# Meeting a basic, greasy helix: a nanobody on a MerR-type domain

Some protein surfaces ask for one kind of chemistry. This one asks for two at once. The site is built mostly from helices, and their exposed side chains mix positive charge (arginine, lysine, a histidine) with greasy patches of leucine, isoleucine, valine and phenylalanine. A binder has to offer acids to the first group and hydrophobic bulk to the second, often from neighbouring positions on the same loop. The question at each position is which of the two needs it should serve, and how much room there is to serve it.

The target is an HTH merR-type domain-containing protein from unclassified Candidatus Omnitrophota, and the sequence shown may be only one domain of it. MerR-type proteins are typically DNA-binding transcription regulators.

Target sequence: MVPPLEGLTPNPQKLAKTYSVSLACKVVGVSSRQLYYWESLGIVNPVYVEFGSYSYRRYSQEDIHLLRRIKNFMDEGYTLRAAAQKVTGRDFNGRNGGPQVANGG

The binder is a nanobody, a single antibody domain that makes most of its contacts through three loops, CDR1, CDR2 and CDR3. Its residues are numbered sequentially along the chain.

Starting nanobody: QVQLAETGGGLVQPGGARTLSCAASESTIRFSFMGWYRQAPGKPRELVAEIDSDGLASYGDSLKGRFTISRDNAANTVNLQMNNLAPEDTALYYCNAIRISGDKFNNYWGQGTQVTVSS

Structure prediction before any mutation:
Amino acid sequence: MVPPLEGLTPNPQKLAKTYSVSLACKVVGVSSRQLYYWESLGIVNPVYVEFGSYSYRRYSQEDIHLLRRIKNFMDEGYTLRAAAQKVTGRDFNGRNGGPQVANGG
Amino acid sequence: QVQLAETGGGLVQPGGARTLSCAASESTIRFSFMGWYRQAPGKPRELVAEIDSDGLASYGDSLKGRFTISRDNAANTVNLQMNNLAPEDTALYYCNAIRISGDKFNNYWGQGTQVTVSS
């Protein structure tokens, strides 16, 4: 799995305003598989929180807003790539460009 | 039980303006999101605008620049200022509010208010 994301944890109260995967799915109207795929493309970068031996995703309110905007464009008929580009201004290639030289996962 | 009441619909001339307003029956509930969706005959429902509790707004692609959403958290109201209206804006406009409390999720819809733009 990916290593822990570089988190900004300046304020515990900010972390308390975060959402589980289950709640994010309900609020956004997507499956967890869709959220994980979108993360793999770099569209959303949730914070990973450690609890004992478990690590789980937490989504900020800004993440939820971004995800809802993407979902709403997709409901209008846009592809994921187009919807994400409209919301973030960034282009998300369906595959990494150039030769595939994966340095592990 | 939360109820959302839309007002401000009606007939308007092309190029005209209109403000839609939506009030939640419970003024003490803090909604994570409030917003407006619309549905024209034969088309799927689409986002017009939504605004979170911190005032961050987003808009549907075709509505950018002509519509402004605002909310009053104390009164639990959300308003949609629509300018330069065109026949393509004719639709049933629905108020939407989302409450998140702990792990609980509630999604509320109004009955809709008709906006008709006729030349």

Nobody has made or tested any of these binders; the structures are computed, and so are the effects on binding.

In the starting model, CDR2 and the framework beside it face the target's arginines: binder Glu50 forms a salt bridge with Arg68, and binder Asp61 forms one with Lys86. CDR3 lays Ile100 and Phe105 against a greasier stretch around Leu23 and Val27. Phe33 of CDR1 sits between these regions. Each round below changes the best design so far, called the template.

## CDR2 and the arginine face

The first round makes one mutation in CDR2, p.Ser53Pro. In the binder, when compared with the template, it produces looser predicted binding, so the template stays. Ser53 only grazes the target's Gln61, so little direct contact was at stake. The model does not settle on a trustworthy placement for the variant, which leaves its new contacts unknown. Proline is rigid, and it may disturb the shape of the loop, though the contacts cannot confirm this.

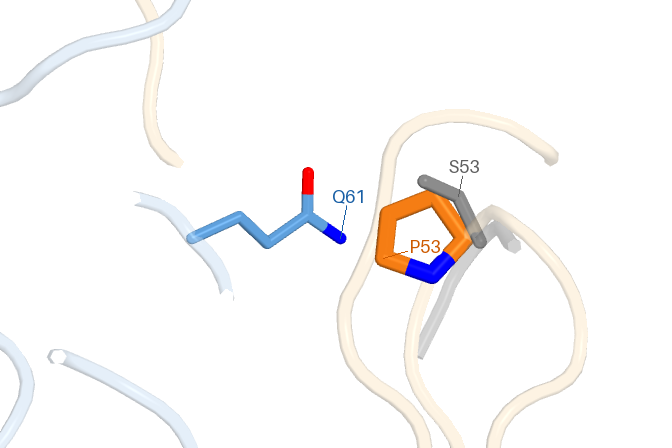
p.Ser53Pro laid onto the template's pose, with the old side chain gray, the new one orange and the target's Gln61 blue. Each close-up shows one of several predicted models, with close polar atoms joined by dashes; only those that persist from model to model count as bonds in the text.

The next round combines p.Phe33Glu in CDR1 with p.Leu56Tyr and p.Ser58Leu in CDR2. Together they likely disfavor complex formation, according to the prediction, and the template is kept. Phe33 had packed against Ile64, His65 and Arg68 of the target, Leu56 against His65, and Ser58 against Arg69. None of these contacts can be confirmed in the variant. The loss of Phe33's aromatic bulk from a partly greasy pocket is a plausible contributor, but three simultaneous changes cannot be told apart.

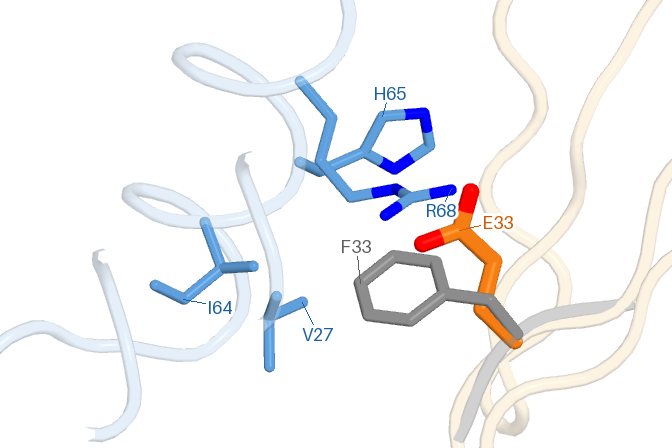
p.Phe33Glu laid onto the template's pose, with the target's Val27, Ile64, His65 and Arg68.

Now p.Glu50Tyr in CDR2 is paired with p.Asp103Glu in CDR3. All told, the double variant is predicted to bind the target more weakly, and the template does not change. Glu50 had held a salt bridge with the target's Arg68, while Asp103 merely brushed Leu23. Tyrosine carries no negative charge, so it cannot replace that salt bridge. This probably matters more than lengthening one acid into another at position 103, although the pair was not separated.

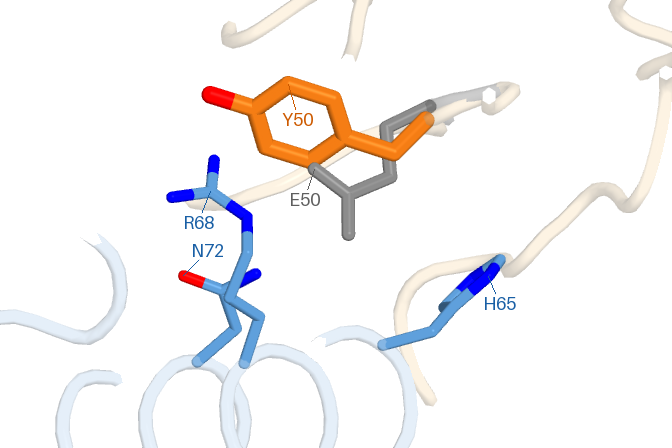
p.Glu50Tyr laid onto the template's pose, with the target's His65, Arg68 and Asn72.

The following round sets p.Glu50Tyr alongside p.Asp52Thr, also in CDR2, and p.Asn96Trp in CDR3. The triple variant shows poorer predicted binding, and the template carries on as before. Two acids disappear from the arginine face here: Glu50, with its salt bridge to Arg68, and Asp52, which had hydrogen-bonded to Gln61. Asn96 had no steady partner on the target. Removing negative charge opposite a basic surface is a reasonable explanation, but a bulky tryptophan arrives at the same time and could share the blame.

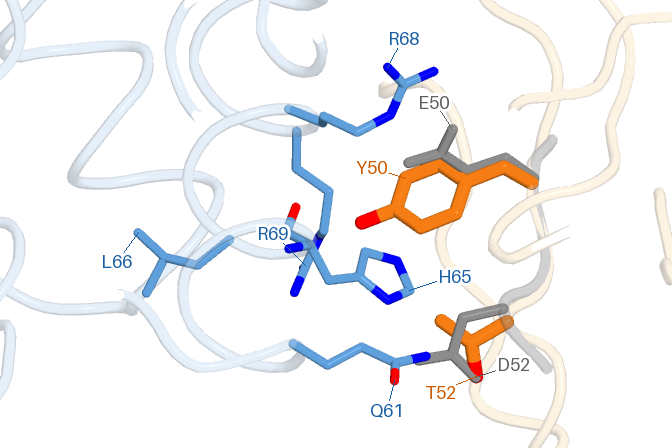
p.Glu50Tyr and p.Asp52Thr laid onto the template's pose, with the target's Gln61, His65, Leu66, Arg68 and Arg69.

## CDR1 and its neighbours

This round joins p.Ser32Asn in CDR1 to p.Asp54Ile in CDR2. In terms of binding, the pair is predicted to be a step backward from the template, which remains in place. Both original residues sit at the edge of the interface, Ser32 lightly touching Tyr19 and Asp54 lightly touching Gln61. Contacts this slight do not explain the result. One possibility is that isoleucine gives up a negative charge that suits the basic surroundings.

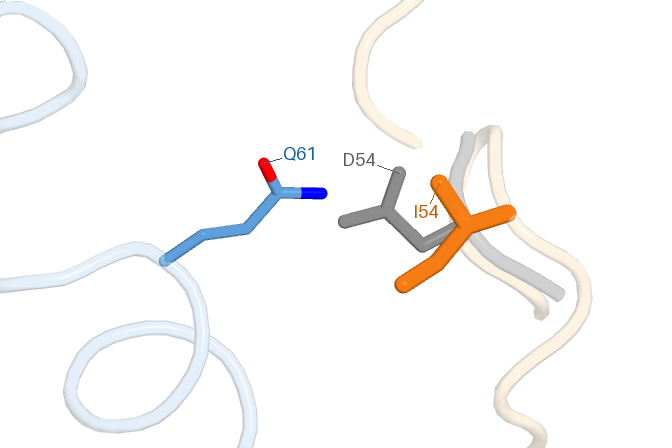
p.Asp54Ile laid onto the template's pose, with the target's Gln61.

Next comes a single mutation in CDR1, p.Phe33Asp. In the binder, when compared with the template, it yields looser predicted binding and is not carried forward. This is a cleaner test of position 33, because nothing else changes. The phenylalanine had packed on Ile64, His65 and Arg68. Aspartate might seem a natural partner for the arginine, yet it is small and charged, and it probably cannot make up for the lost aromatic surface.

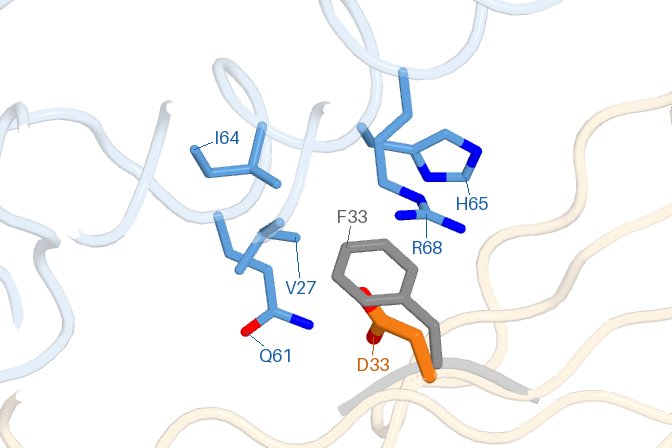
p.Phe33Asp laid onto the template's pose, with the target's Val27, Gln61, Ile64, His65 and Arg68.

One residue earlier in CDR1, the mutation is p.Ser32Phe. It likely disfavors complex formation, again as a prediction, so Ser32 is retained. The serine makes only a glancing contact with the target's Tyr19. A second aromatic ring might be expected to stack there, but the model offers no reliable pose showing that it does. The large side chain may simply be hard to accommodate.

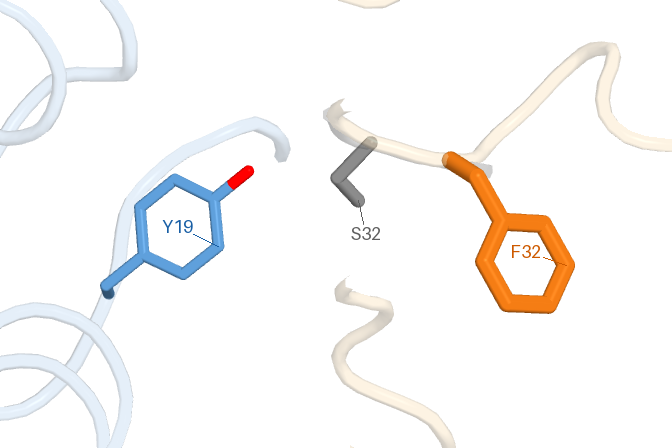
p.Ser32Phe laid onto the template's pose, with the target's Tyr19.

Back in CDR2, the mutation is p.Ser58Val. All told, the variant is predicted to bind the target more weakly, and the template keeps its serine. Ser58 packs on the target's Arg69. Valine is similar in size but lacks the hydroxyl group, so the likely cost is a loss of polarity beside a charged residue. The variant's own contacts remain unresolved.

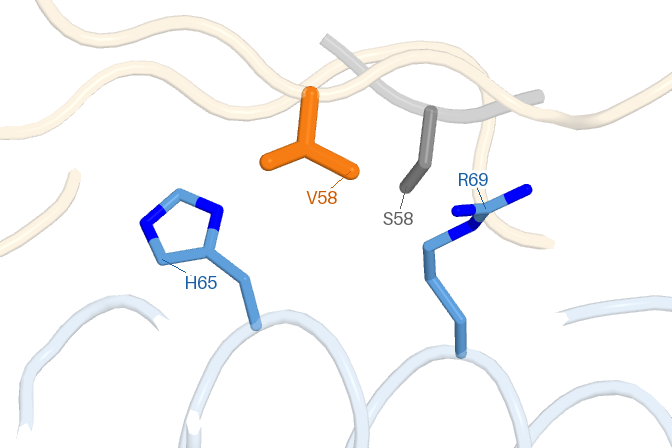
Close-up of p.Ser58Val, with the target's His65 and Arg69.

This round pairs p.Phe33Tyr in CDR1 with p.Ile100Met in CDR3. The double variant shows poorer predicted binding, leaving the template as it was. Phe33 had its contacts with Ile64, His65 and Arg68; Ile100 had packed on Tyr19, Leu23 and Val27. Tyrosine keeps the ring but adds a polar hydroxyl, which may be unwelcome in a partly greasy pocket. Methionine is also longer and more flexible than isoleucine, and the two effects cannot be separated.

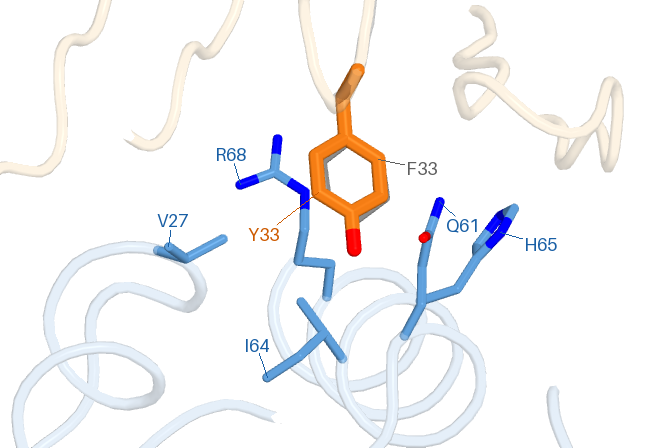
p.Phe33Tyr laid onto the template's pose, with the target's Val27, Gln61, Ile64, His65 and Arg68.

## CDR3 against Tyr19, Leu23 and Val27

Two CDR3 mutations come together here, p.Ile100Val and p.Lys104Asp. In terms of binding, the pair is predicted to be an improvement over the template, and it becomes the new template. Val100 still packs on the target's Tyr19 and Leu23 but gives up the contact with Val27. Residue 104 brushes Leu23 both before and after. Since contacts are not gained, the benefit may come from charge: an acid replaces a lysine on a loop that faces a basic target. The two changes were not tested apart.

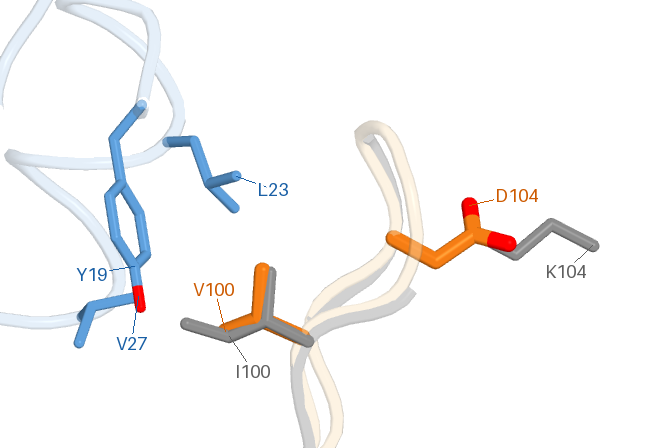
Close-up of p.Ile100Val and p.Lys104Asp, with the target's Tyr19, Leu23 and Val27.

From this template, p.Tyr59Gly in CDR2 is combined with p.Val100Ile in CDR3. In the binder, when compared with the template, the pair produces much looser predicted binding, and neither change is kept. Tyr59 had no steady contact with the target, while Val100 packed on Tyr19 and Leu23. Restoring isoleucine adds a little bulk, which may no longer fit well, but the size of the drop is not explained by the contacts.

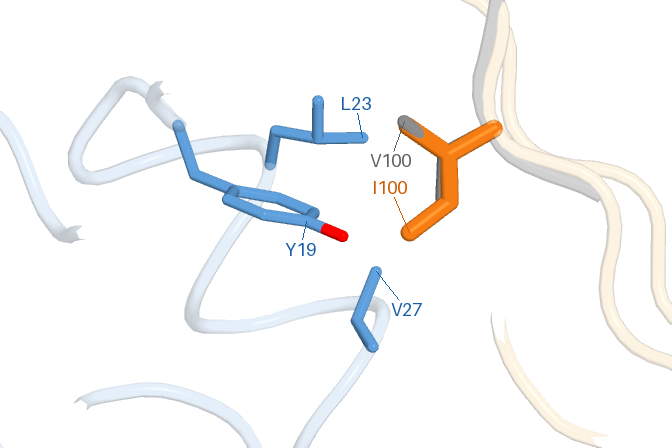
p.Val100Ile laid onto the template's pose, with the target's Tyr19, Leu23 and Val27.

Near the base of CDR3, the mutation is p.Ile98Tyr. On the prediction, it likely disfavors complex formation, and strongly so; Ile98 stays. The isoleucine just reaches the target's Arg68, so lost contact is a poor explanation for a large effect. Tyrosine is considerably bigger, and may force its surroundings to rearrange.

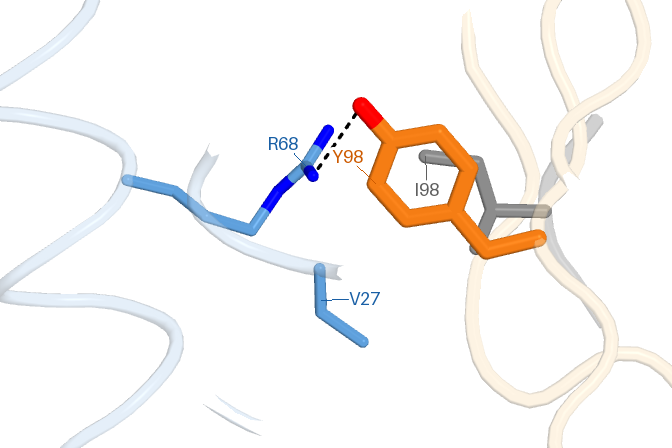
Close-up of p.Ile98Tyr, with the target's Val27 and Arg68.

The next pair is p.Ser53Tyr in CDR2 and p.Phe105Gln in CDR3. All told, the double variant is predicted to bind the target far more weakly, so the template is unchanged. Phe105 had packed on Lys26 and Val27 of the target, whereas Ser53 scarcely met Gln61. Glutamine is polar and has no ring, making it a weak substitute for phenylalanine against Val27. That loss is the likelier cause, though the added tyrosine cannot be excluded.

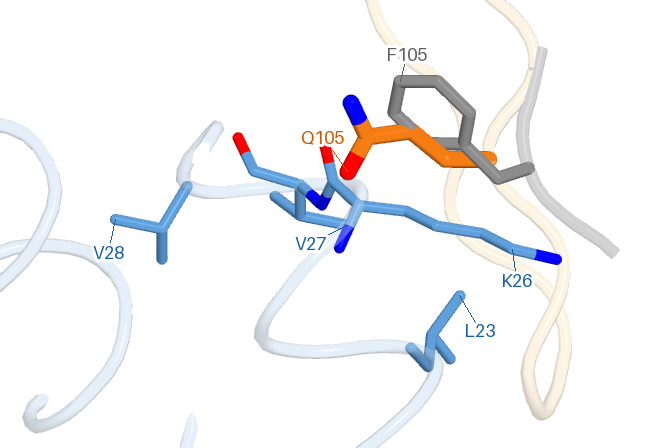
p.Phe105Gln laid onto the template's pose, with the target's Leu23, Lys26, Val27 and Val28.

## Where the loops work together

In CDR1, the mutation is p.Arg30Asn. The variant shows better predicted binding and becomes the new template. Neither the arginine nor the asparagine steadily contacts the target. What does appear is a hydrogen bond elsewhere, between binder Asp52 and the target's His65. Removing a positive charge from a binder that faces a basic surface could help at a distance, but this is inference, since residue 30 itself shows no contact that would account for the gain.

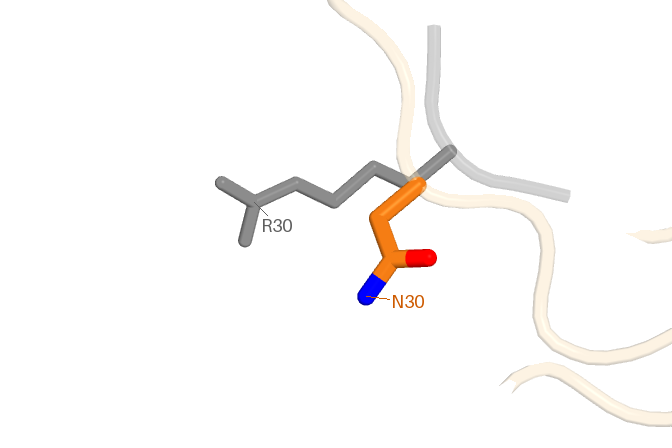
Close-up of p.Arg30Asn, with no target residue close enough to be drawn.

Three mutations follow: p.Ser58Pro in CDR2, with p.Val100Tyr and p.Gly102Glu in CDR3. In terms of binding, the set is predicted to be a large step backward from the template, and it is dropped. In the template, Ser58 hydrogen-bonds to the target's His65 and packs on Arg69, Val100 packs on Tyr19 and Leu23, and Gly102 lightly touches Leu23. Tyrosine is much larger than valine and may not fit that contact, but any of the three could be responsible.

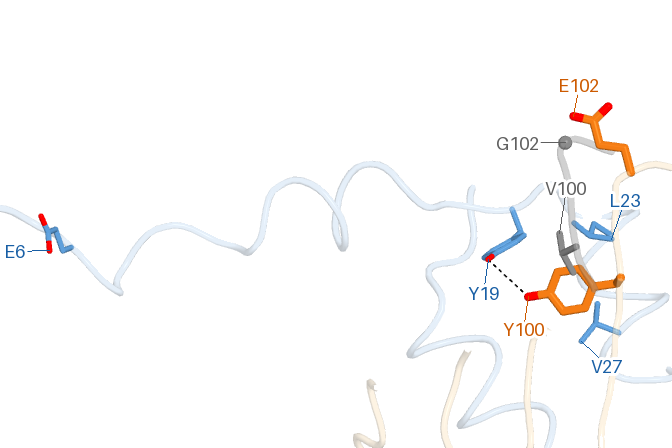
Close-up of p.Val100Tyr and p.Gly102Glu, with the target's Glu6, Tyr19, Leu23 and Val27.

Another three-part round brings p.Leu56Ile and p.Tyr59Gly in CDR2 together with p.Gly102Thr in CDR3. In the binder, when compared with the template, they produce tighter predicted binding, and all three are carried forward. The whole pose shifts. Residue 56 moves its packing from the target's His65 to Arg69, Gly59 comes lightly against Asn72, Phe73 and Glu76, and Thr102 touches Thr18, Tyr19 and Leu23. Glu50 now packs on Arg68 and hydrogen-bonds to Asn72, while Asp52 forms a salt bridge with Arg69. In exchange, the hydrogen bonds from Asp52 and Ser58 to His65 are lost, as is Val100's packing on Leu23. The new acid-to-arginine pairing is a likely source of the gain, but no single mutation can claim it.

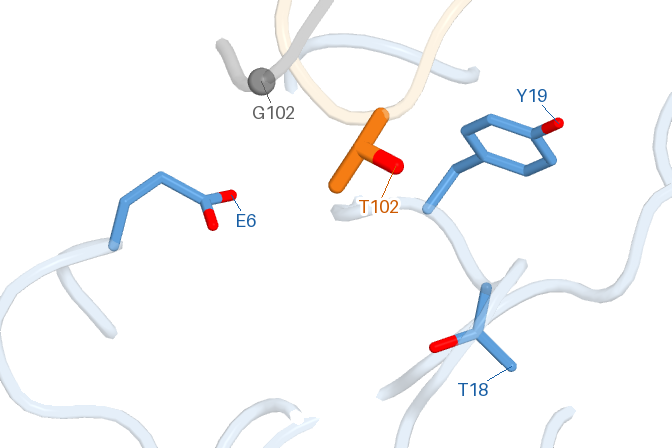
Close-up of p.Gly102Thr, with the target's Glu6, Thr18 and Tyr19.

## The assembled interface

The best design overall is the template left by that triple change. It is predicted to bind far more strongly than the starting nanobody, and its modelled interface is a confident one.

Final nanobody: QVQLAETGGGLVQPGGARTLSCAASESTINFSFMGWYRQAPGKPRELVAEIDSDGIASGGDSLKGRFTISRDNAANTVNLQMNNLAPEDTALYYCNAIRVSTDDFNNYWGQGTQVTVSS

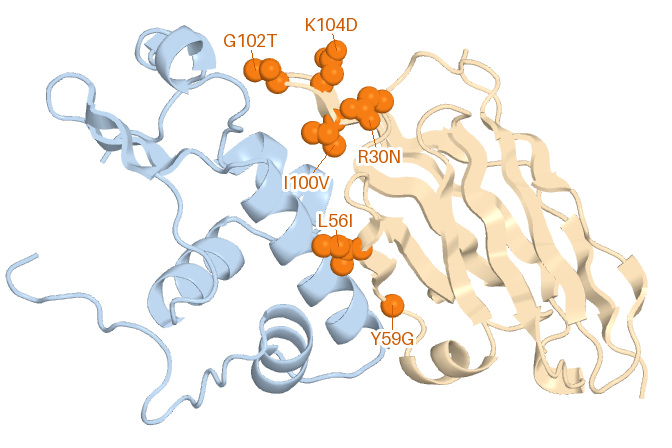
The whole final complex, with the target pale blue, the binder pale orange and the side chains that differ from the start shown as orange spheres.

## What this target asks of a binder

The predictions favor acids opposite the basic face. In the final model, Glu50 pairs with the target's Arg68, Asp52 with Arg69 and Asp61 with Lys86. Replacing Glu50 was predicted to hurt in both rounds that tried it, and replacing Asp52 in its one round, always with other changes present. Asp61 was never varied, so its importance rests on its contacts alone.

They also favor aromatic bulk at two places. Phe33 packs on Val27, Ile64, His65 and Arg68, and aspartate alone was enough to weaken the prediction; glutamate and tyrosine fared no better in combinations. Phe105 covers Leu23, Lys26 and Val27, and its one replacement, glutamine, came with a second change.

Position 100 seems to want a compact hydrophobic side chain. Valine appears in the best design, while methionine and tyrosine accompanied losses. The preference for valine over isoleucine is less certain, because every comparison included another mutation. Position 58 suits a small polar residue: valine alone was unfavorable, and leucine and proline were too in company.

Some positions call for restraint. Large aromatics at 32 and 98, and proline at 53, were each unfavorable on their own. Positive charge on the binder is worth questioning even away from the contact surface, as Arg30 suggests. Finally, Gly59 accompanied both a large predicted loss and a gain, a reminder to judge a mutation together with the template that carries it.